A nanobody against an HTH HARE-type domain

The target is an HTH HARE-type domain-containing protein from Mycoplasmatota, and the sequence here may be just one domain of it. The binding site combines helical surface with neighboring strands and loops.

Target sequence: MKTMLDLAIEFLSENKDQDYEFDQIFNHVEENLKSSWEANFVSDRNNYEQVRTKKLGELYRLLTVDGSFIRTHEGLWQLNQQKFN

Starting nanobody: QVQLQESGGGLVQAGGSLRLSCAASGSKRLIVIMGWYRQAPGKEREFVAGILFFGSTNYADSVKGRFTISRDNAKNTVYLQMNSLKPEDTAVYYCAVAYDAPGAEVTTKESEYDYWGQGTQVTVSS

Folding the sequences together gives this model.
Amino acid sequence: MKTMLDLAIEFLSENKDQDYEFDQIFNHVEENLKSSWEANFVSDRNNYEQVRTKKLGELYRLLTVDGSFIRTHEGLWQLNQQKFN
Amino acid sequence: QVQLQESGGGLVQAGGSLRLSCAASGSKRLIVIMGWYRQAPGKEREFVAGILFFGSTNYADSVKGRFTISRDNAKNTVYLQMNSLKPEDTAVYYCAVAYDAPGAEVTTKESEYDYWGQGTQVTVSS
């Protein structure tokens, strides 16, 4: 099963001609992982929107701390090409 | 451009409570940090509290346990619930927002905040 990191790299790798907003990357991650999140984290006390908010934070943290990503001056995201051959 | 509309300031007796609100409008990008600073007469502006869009918070030591920050992402609005107010809490309170939070942490550096409100006066009488 692909991780959030795998999916974020996949999305940016397939679309190297432009930089993307955080939300665009998250939408790709969500499309691929929503069923897993519903199965593993949604409960009577933790609805999907609460789960989604935590996943937003997890992805944001990954993009800001992982060396695979660069935030542009305009607040968009791209791959750090030095990390990929 | 982003506009910040503050409300809820005023005069209150020591031990009382106030709730500040700040609504951000005009943003086309995710507002990552919403927060509050304050400046008392003759003092430097100081960080009070901040909150990330996914709920993580940071508080100045002087307000921990008395102030609670929260946000409504659908309204782009941040709130500061101020309880057990003291005369030393008297200040102009400024709303501030940032589009970035390296390391997913609430920064306390003023230069890292992108937009600022006009401020609202909070006066706590003894």

Residues are numbered sequentially along each chain, without an antibody numbering scheme. On the target, the site's helices present Phe22, Asp23, Thr53, Leu56, Gly57, Tyr60, Arg61 and Thr64. Its strands supply Arg71, Thr72, Gly75 and Leu76, and its loops Glu21, His73 and Glu74. The nanobody meets it with all three binding loops, CDR1, CDR2 and CDR3.

Every structure and binding change here is computed, and none is measured in the lab. Each round makes one or more swaps in the best design so far, initially the starting nanobody, and is compared with it. Only improvements are carried forward.

1. What does p.Lys109Pro do in CDR3? Predicted binding is about the same, and the swap is not kept. Neither lysine nor proline holds a steady contact with the target, so the interface has little to lose or gain here.

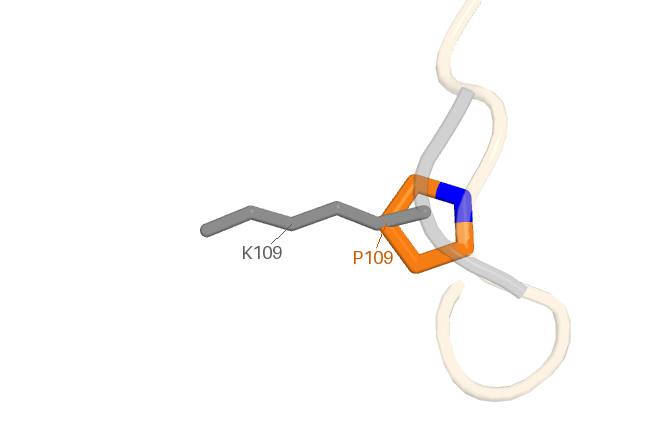
The p.Lys109Pro site, with no target residue near enough to draw; close-ups show old side chains in gray, new ones in orange and target residues in blue. Only one of the repeated predictions is pictured each time, with dashes for its possible hydrogen bonds; the discussion ignores those that don't recur across predictions.

2. How does p.Asp100Ser + p.Gly103His fare in CDR3? It brings a predicted loss. The binder's Asp100 hydrogen-bonds to target Tyr60 and lies against target Arg71 in a salt bridge, while its Gly103 only grazes target Arg61 and Thr64. The variant has no reliable placement on the target, and either swap could be responsible.

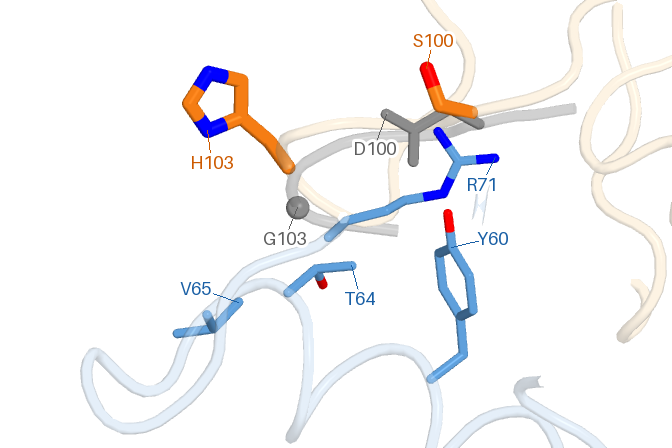
The p.Asp100Ser + p.Gly103His swaps with target Tyr60, Thr64, Val65 and Arg71.

3. What happens with p.Phe53Tyr + p.Phe54Tyr + p.Asp100Ile? It comes out far behind in the prediction. In CDR2, Phe53 rests on target Phe22, Leu56 and Tyr60, and Phe54 on target Thr53, Gly57 and Tyr60. Added hydroxyls may suit this largely nonpolar patch poorly, but Asp100's salt bridge goes too, and the binding mode is too uncertain to separate the causes.

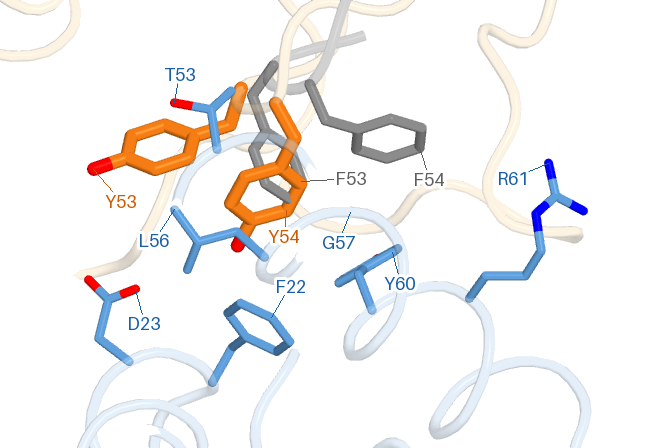
The p.Phe53Tyr and p.Phe54Tyr swaps among target Phe22, Thr53, Leu56, Gly57 and Tyr60.

4. What about p.Asp100Ile + p.Ala101Trp in CDR3? The pair is computed to be unfavorable, with no dependable pose. Isoleucine cannot make Asp100's polar contacts. The binder's Ala101 hydrogen-bonds through its backbone to target Tyr60, and a bulky tryptophan might crowd that approach, though neither swap is isolated.

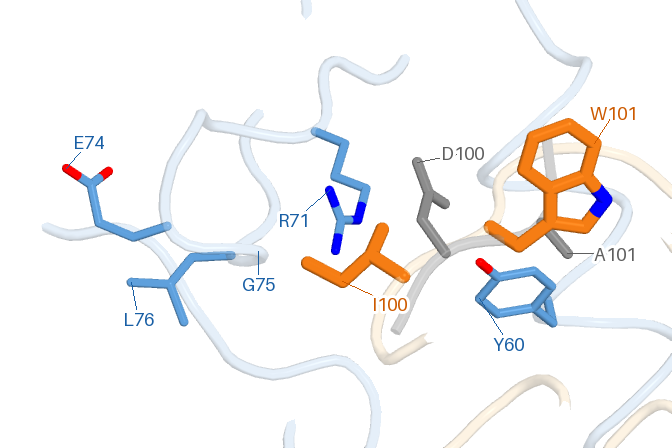
The p.Asp100Ile + p.Ala101Trp variant laid onto the earlier pose, with target Tyr60, Arg71, Glu74 and Gly75.

5. What does p.Asp100Ser do alone? It is predicted to weaken binding, and the pose is again uncertain. Serine is short and uncharged, so it probably gives up aspartate's hold on target Arg71 and Tyr60 without offering a substitute. This swap could by itself account for the loss in round 2.

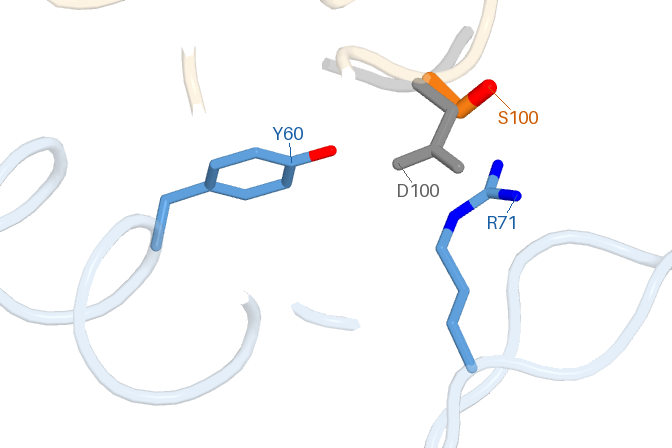
The p.Asp100Ser swap beside target Tyr60 and Arg71.

6. How does p.Gly55Leu fare in CDR2? It gives a predicted gain and becomes the best design so far. Glycine has no lasting contact here, whereas leucine settles against target Thr53. Its side chain probably extends the nonpolar surface that the binder's Phe53 and Phe54 lay on the helix.

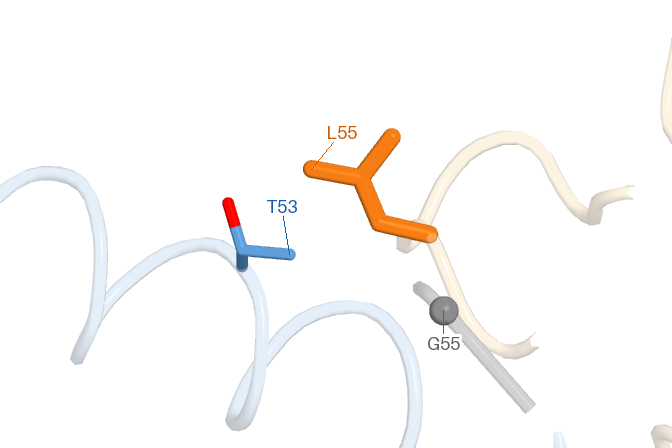
The p.Gly55Leu swap next to target Thr53.

7. What follows from p.Ala101Gly in CDR3? Predicted binding is much weaker, and the nanobody's position becomes uncertain. Glycine could in principle keep alanine's backbone hydrogen bond to target Tyr60. Losing the methyl group may instead loosen the loop or remove a snug fit at that spot.

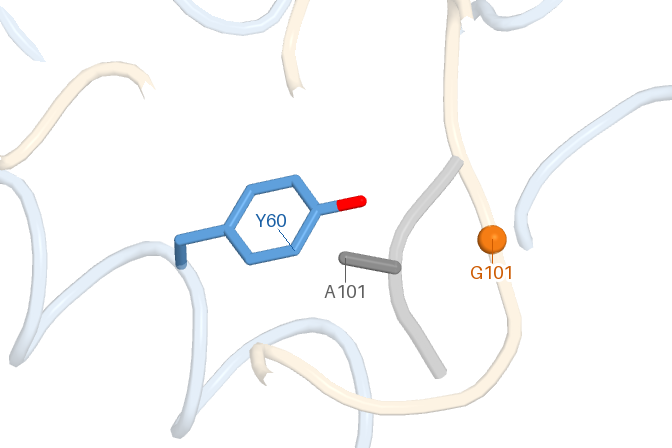
The p.Ala101Gly variant laid onto the earlier pose, with target Tyr60.

8. What does p.Leu55Gly + p.Asp114Asn do? The result is a large predicted loss. Going back to glycine removes leucine's contact with target Thr53, and the binder's Phe54 also loses touch with that threonine. This agrees with round 6, but CDR3 position 114 has no steady contact in either form, so the contacts may not explain the full drop.

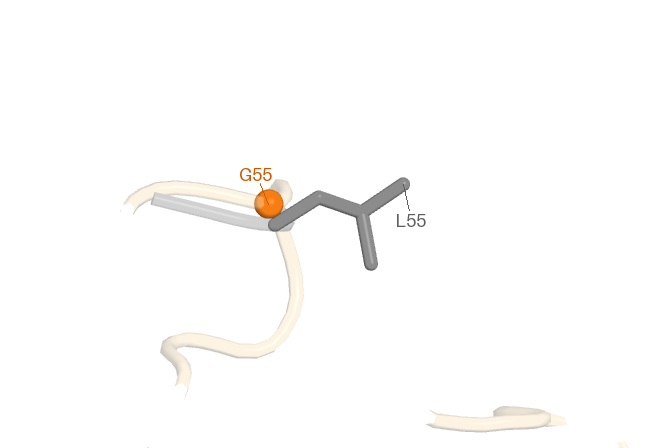
The p.Leu55Gly site with the old binder laid onto the new pose and no target residue near enough to draw.

9. How does p.Leu30Phe + p.Asp100Gly turn out? It is computed to be highly unfavorable. Leu30 in CDR1 leans on target Phe22, but the variant's placement is too doubtful to show what phenylalanine does there. Glycine removes the side chain that holds target Arg71 and Tyr60, a plausible cause given round 5, though the two swaps are not separated.

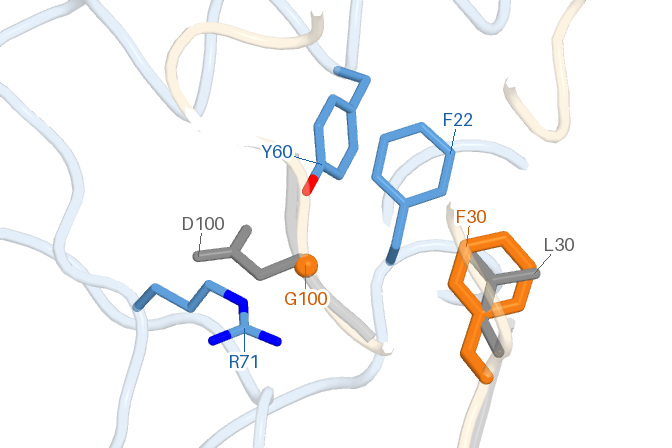
The p.Leu30Phe + p.Asp100Gly variant laid onto the earlier pose, with target Phe22, Tyr60 and Arg71.

10. What comes of p.Phe54Tyr + p.Tyr99Trp + p.Glu105Asp? The set comes out behind in the prediction. The binder's Tyr54 keeps target Gly57 and Tyr60 but loses phenylalanine's contacts with target Thr53 and Leu56. In CDR3, Trp99 preserves the backbone hydrogen bond to target Arg71, and the shorter Asp105 gives up a faint touch on target Arg61. Reduced packing at position 54 is a likely contributor, but is not isolated.

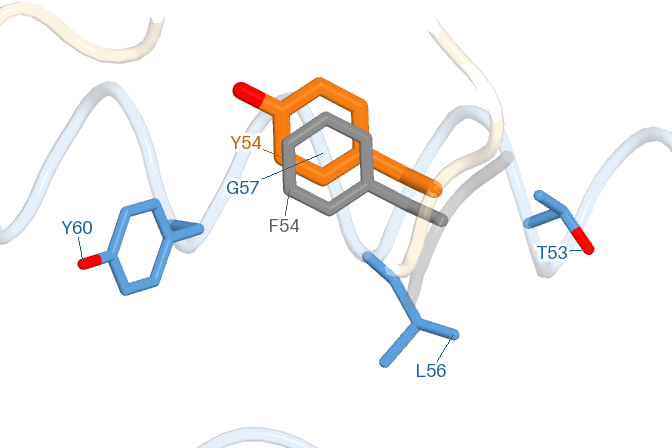
The p.Phe54Tyr swap with target Thr53, Leu56, Gly57 and Tyr60.

11. What does p.Tyr99Val do in CDR3? It is predicted to weaken binding greatly, leaving no trustworthy pose. Tyr99 meets target Arg71 through a backbone hydrogen bond, which valine could also make, so the contacts do not explain the result. Perhaps the tyrosine side chain helps shape the loop.

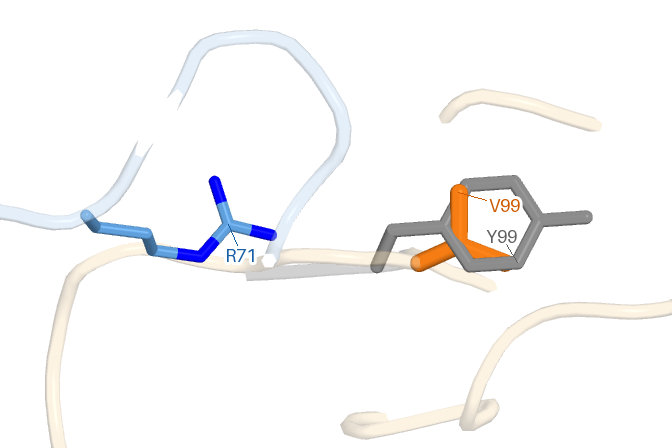
The p.Tyr99Val variant laid onto the earlier pose, with target Arg71.

12. How about p.Leu55Glu + p.Ala101Pro + p.Ala104Leu? Predicted binding is far weaker, and the binding mode is unresolved. Glutamate puts a charge where leucine covers target Thr53. Proline constrains the backbone that bonds to target Tyr60, and leucine adds bulk where the binder's Ala104 sits against target Arg61. Any of these could be at fault.

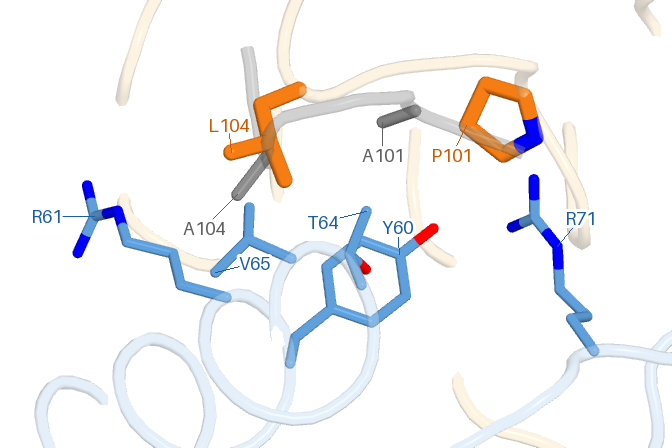
The p.Ala101Pro and p.Ala104Leu swaps with target Tyr60, Arg61, Thr64 and Arg71.

13. What is the effect of p.Phe53Ile + p.Gly103Ser? There is a predicted loss. The binder's Ile53 merely brushes target Thr53, whereas phenylalanine lies on target Phe22, Leu56 and Tyr60. Its Ser103 lacks the backbone hydrogen bond that glycine now makes to target Arg61, and its Tyr99 lets go of target Arg71. In CDR1, Arg29 gains a salt bridge to target Glu21 and Leu30 reaches target Asp23, apparently too little to compensate.

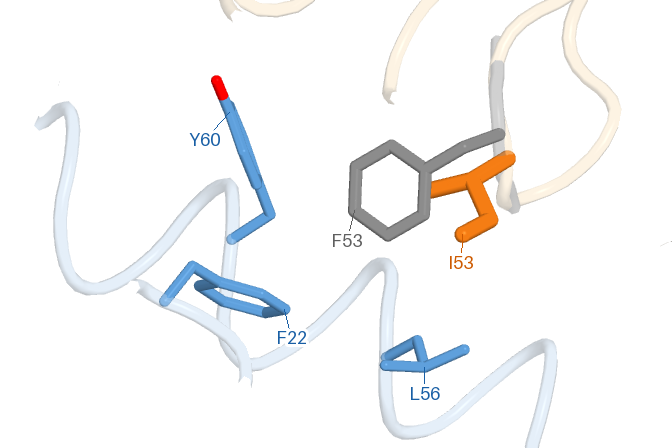
The p.Phe53Ile swap with target Phe22, Leu56 and Tyr60.

14. Where does p.Phe53Leu + p.Tyr99Phe + p.Ala104Tyr land? It falls far behind in the prediction, without a credible pose. The binder loses the ring that rests on target Phe22, Leu56 and Tyr60, drops Tyr99's hydroxyl, and gains a large ring where alanine meets target Arg61. Poorer packing and crowding are both possible, and the blame cannot be divided.

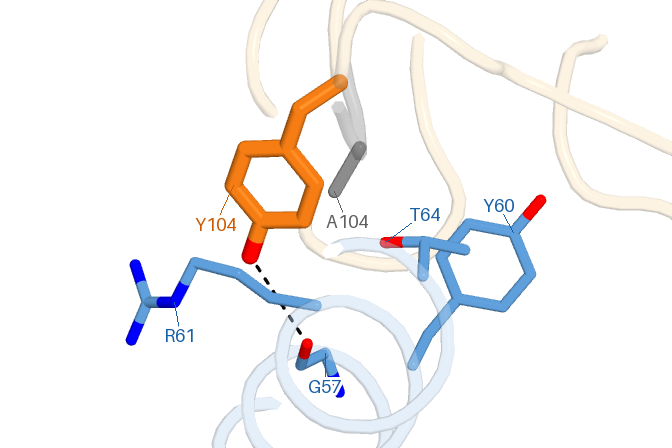
The p.Ala104Tyr swap with target Gly57, Tyr60, Arg61 and Thr64.

15. What does p.Leu30Val + p.Asp100Ile do? It is predicted to strengthen binding and becomes the best design so far. The binder's Val30 contacts target Asp23 instead of Phe22, and Ile100 trades aspartate's polar bonds for packing against target Arg71 and Gly75. The binder's Arg29 leaves the like charge of target Arg71 for a salt bridge with Glu21. Its Phe54 exchanges target Thr53 for Arg61, and its Tyr99 loses the backbone bond to Arg71. Neither swap can take sole credit, but Asp100 is evidently replaceable. The losses with Ile100 in rounds 3 and 4 may reflect its companion swaps or the absence of Leu55.

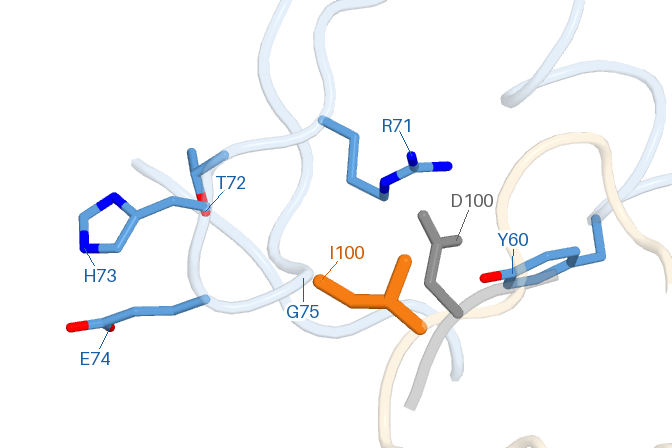
The p.Asp100Ile swap with target Tyr60, Arg71, Glu74 and Gly75.

16. How does p.Lys28Thr + p.Val30Phe + p.Ser56Val fare? It yields a large predicted gain and is now the best design so far. The binder's Phe30 spreads across target Glu21, Phe22 and Asp23 and adds a backbone hydrogen bond to Glu21, which Thr28 lightly touches where lysine had no steady contact. In CDR2, Val56 gives up serine's hydrogen bond to target Arg61 and only skims it. The binder's Ile100 also reaches target Glu74, while its Ala104 leaves target Thr64. Phe30's broad contact looks the likeliest source of the gain, though no variant isolates it.

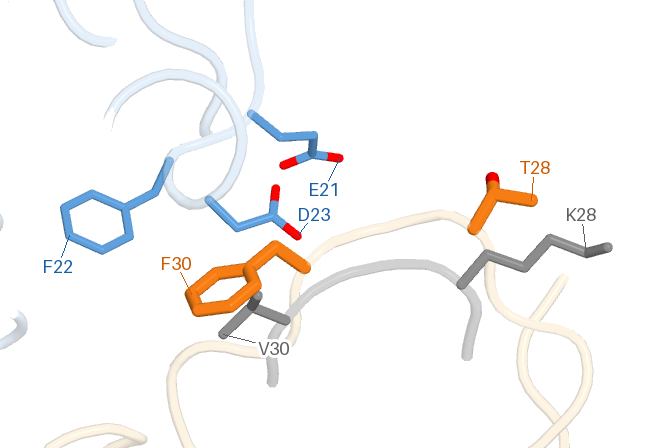
The p.Val30Phe and p.Lys28Thr swaps with target Glu21, Phe22 and Asp23.

17. What happens with p.Phe30Tyr + p.Pro102Asp? The pair is computed to be strongly unfavorable. The binder's Tyr30 keeps the backbone bond to target Glu21 but loses the packing across Glu21, Phe22 and Asp23. In CDR3, Asp102 forms a salt bridge with target Arg71, which proline hardly touches. Meanwhile the binder's Arg29 loses its Glu21 salt bridge and leans on target Glu74, which Ile100 no longer reaches. The new charge pair seems unable to repay these losses, whichever swap causes them.

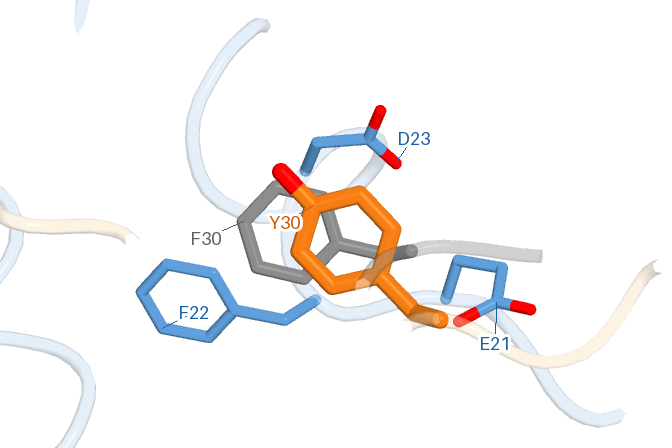
The p.Phe30Tyr swap with target Glu21, Phe22 and Asp23.

18. What does p.Ile33Thr + p.Glu112Asp do? Predicted binding is essentially unchanged, and the pair is not kept. Neither position, in CDR1 and CDR3 respectively, steadily contacts the target before or after. The binder's Ile100 loses its contacts with target Glu74 and Gly75, apparently at little cost.

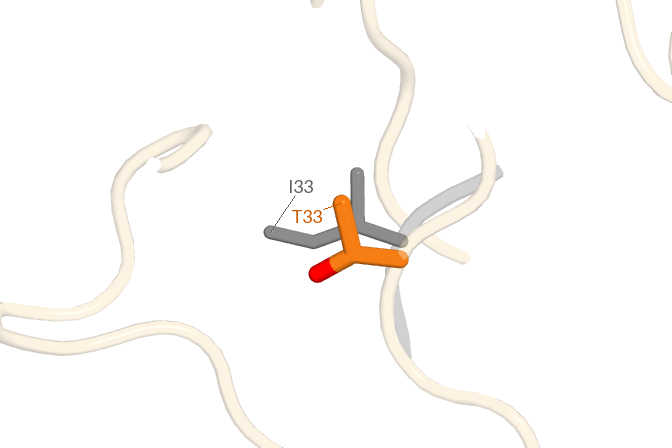
The p.Ile33Thr site, with no target residue near enough to draw.

The best design overall comes from round 16 and differs from the start by p.Lys28Thr + p.Leu30Phe + p.Gly55Leu + p.Ser56Val + p.Asp100Ile. Its predicted binding is far stronger than the starting nanobody's, and its interface is modelled with confidence.

Final nanobody: QVQLQESGGGLVQAGGSLRLSCAASGSTRFIVIMGWYRQAPGKEREFVAGILFFLVTNYADSVKGRFTISRDNAKNTVYLQMNSLKPEDTAVYYCAVAYIAPGAEVTTKESEYDYWGQGTQVTVSS

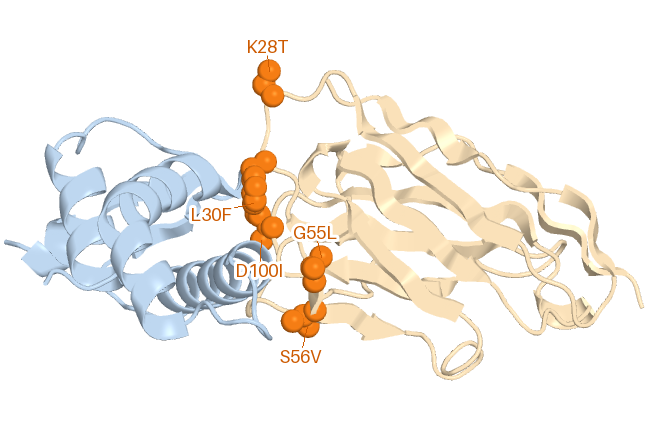
The whole final complex, with the target in pale blue, the binder in pale orange and side chains that differ from the start as orange spheres.

What, then, does this target want from a binder? The predictions favor nonpolar cover for its helical face: phenylalanines at binder positions 53 and 54 around target Leu56 and Tyr60, Val32 against Tyr60, and leucine at 55 against target Thr53. In CDR1, they favor phenylalanine at 30 across target Glu21 to Asp23, beside an Arg29 that pairs with Glu21 and hydrogen-bonds to the backbone of target Glu74.

In CDR3, they favor keeping Tyr99 and the small alanines at 101 and 104, which sit close to target Tyr60 and, for Ala104, Arg61. Position 100 appears to need a side chain that engages target Arg71, either aspartate by charge or, in the final setting, isoleucine by packing.

The clearest things to avoid, each a predicted loss alone, are valine at binder position 99, serine at 100 and glycine at 101. Evidence from combined swaps also argues, less firmly, against tyrosine at 30, 53 or 54, aliphatic replacements at 53, extra bulk at 101 or 104, and a new salt bridge that comes at the expense of existing packing.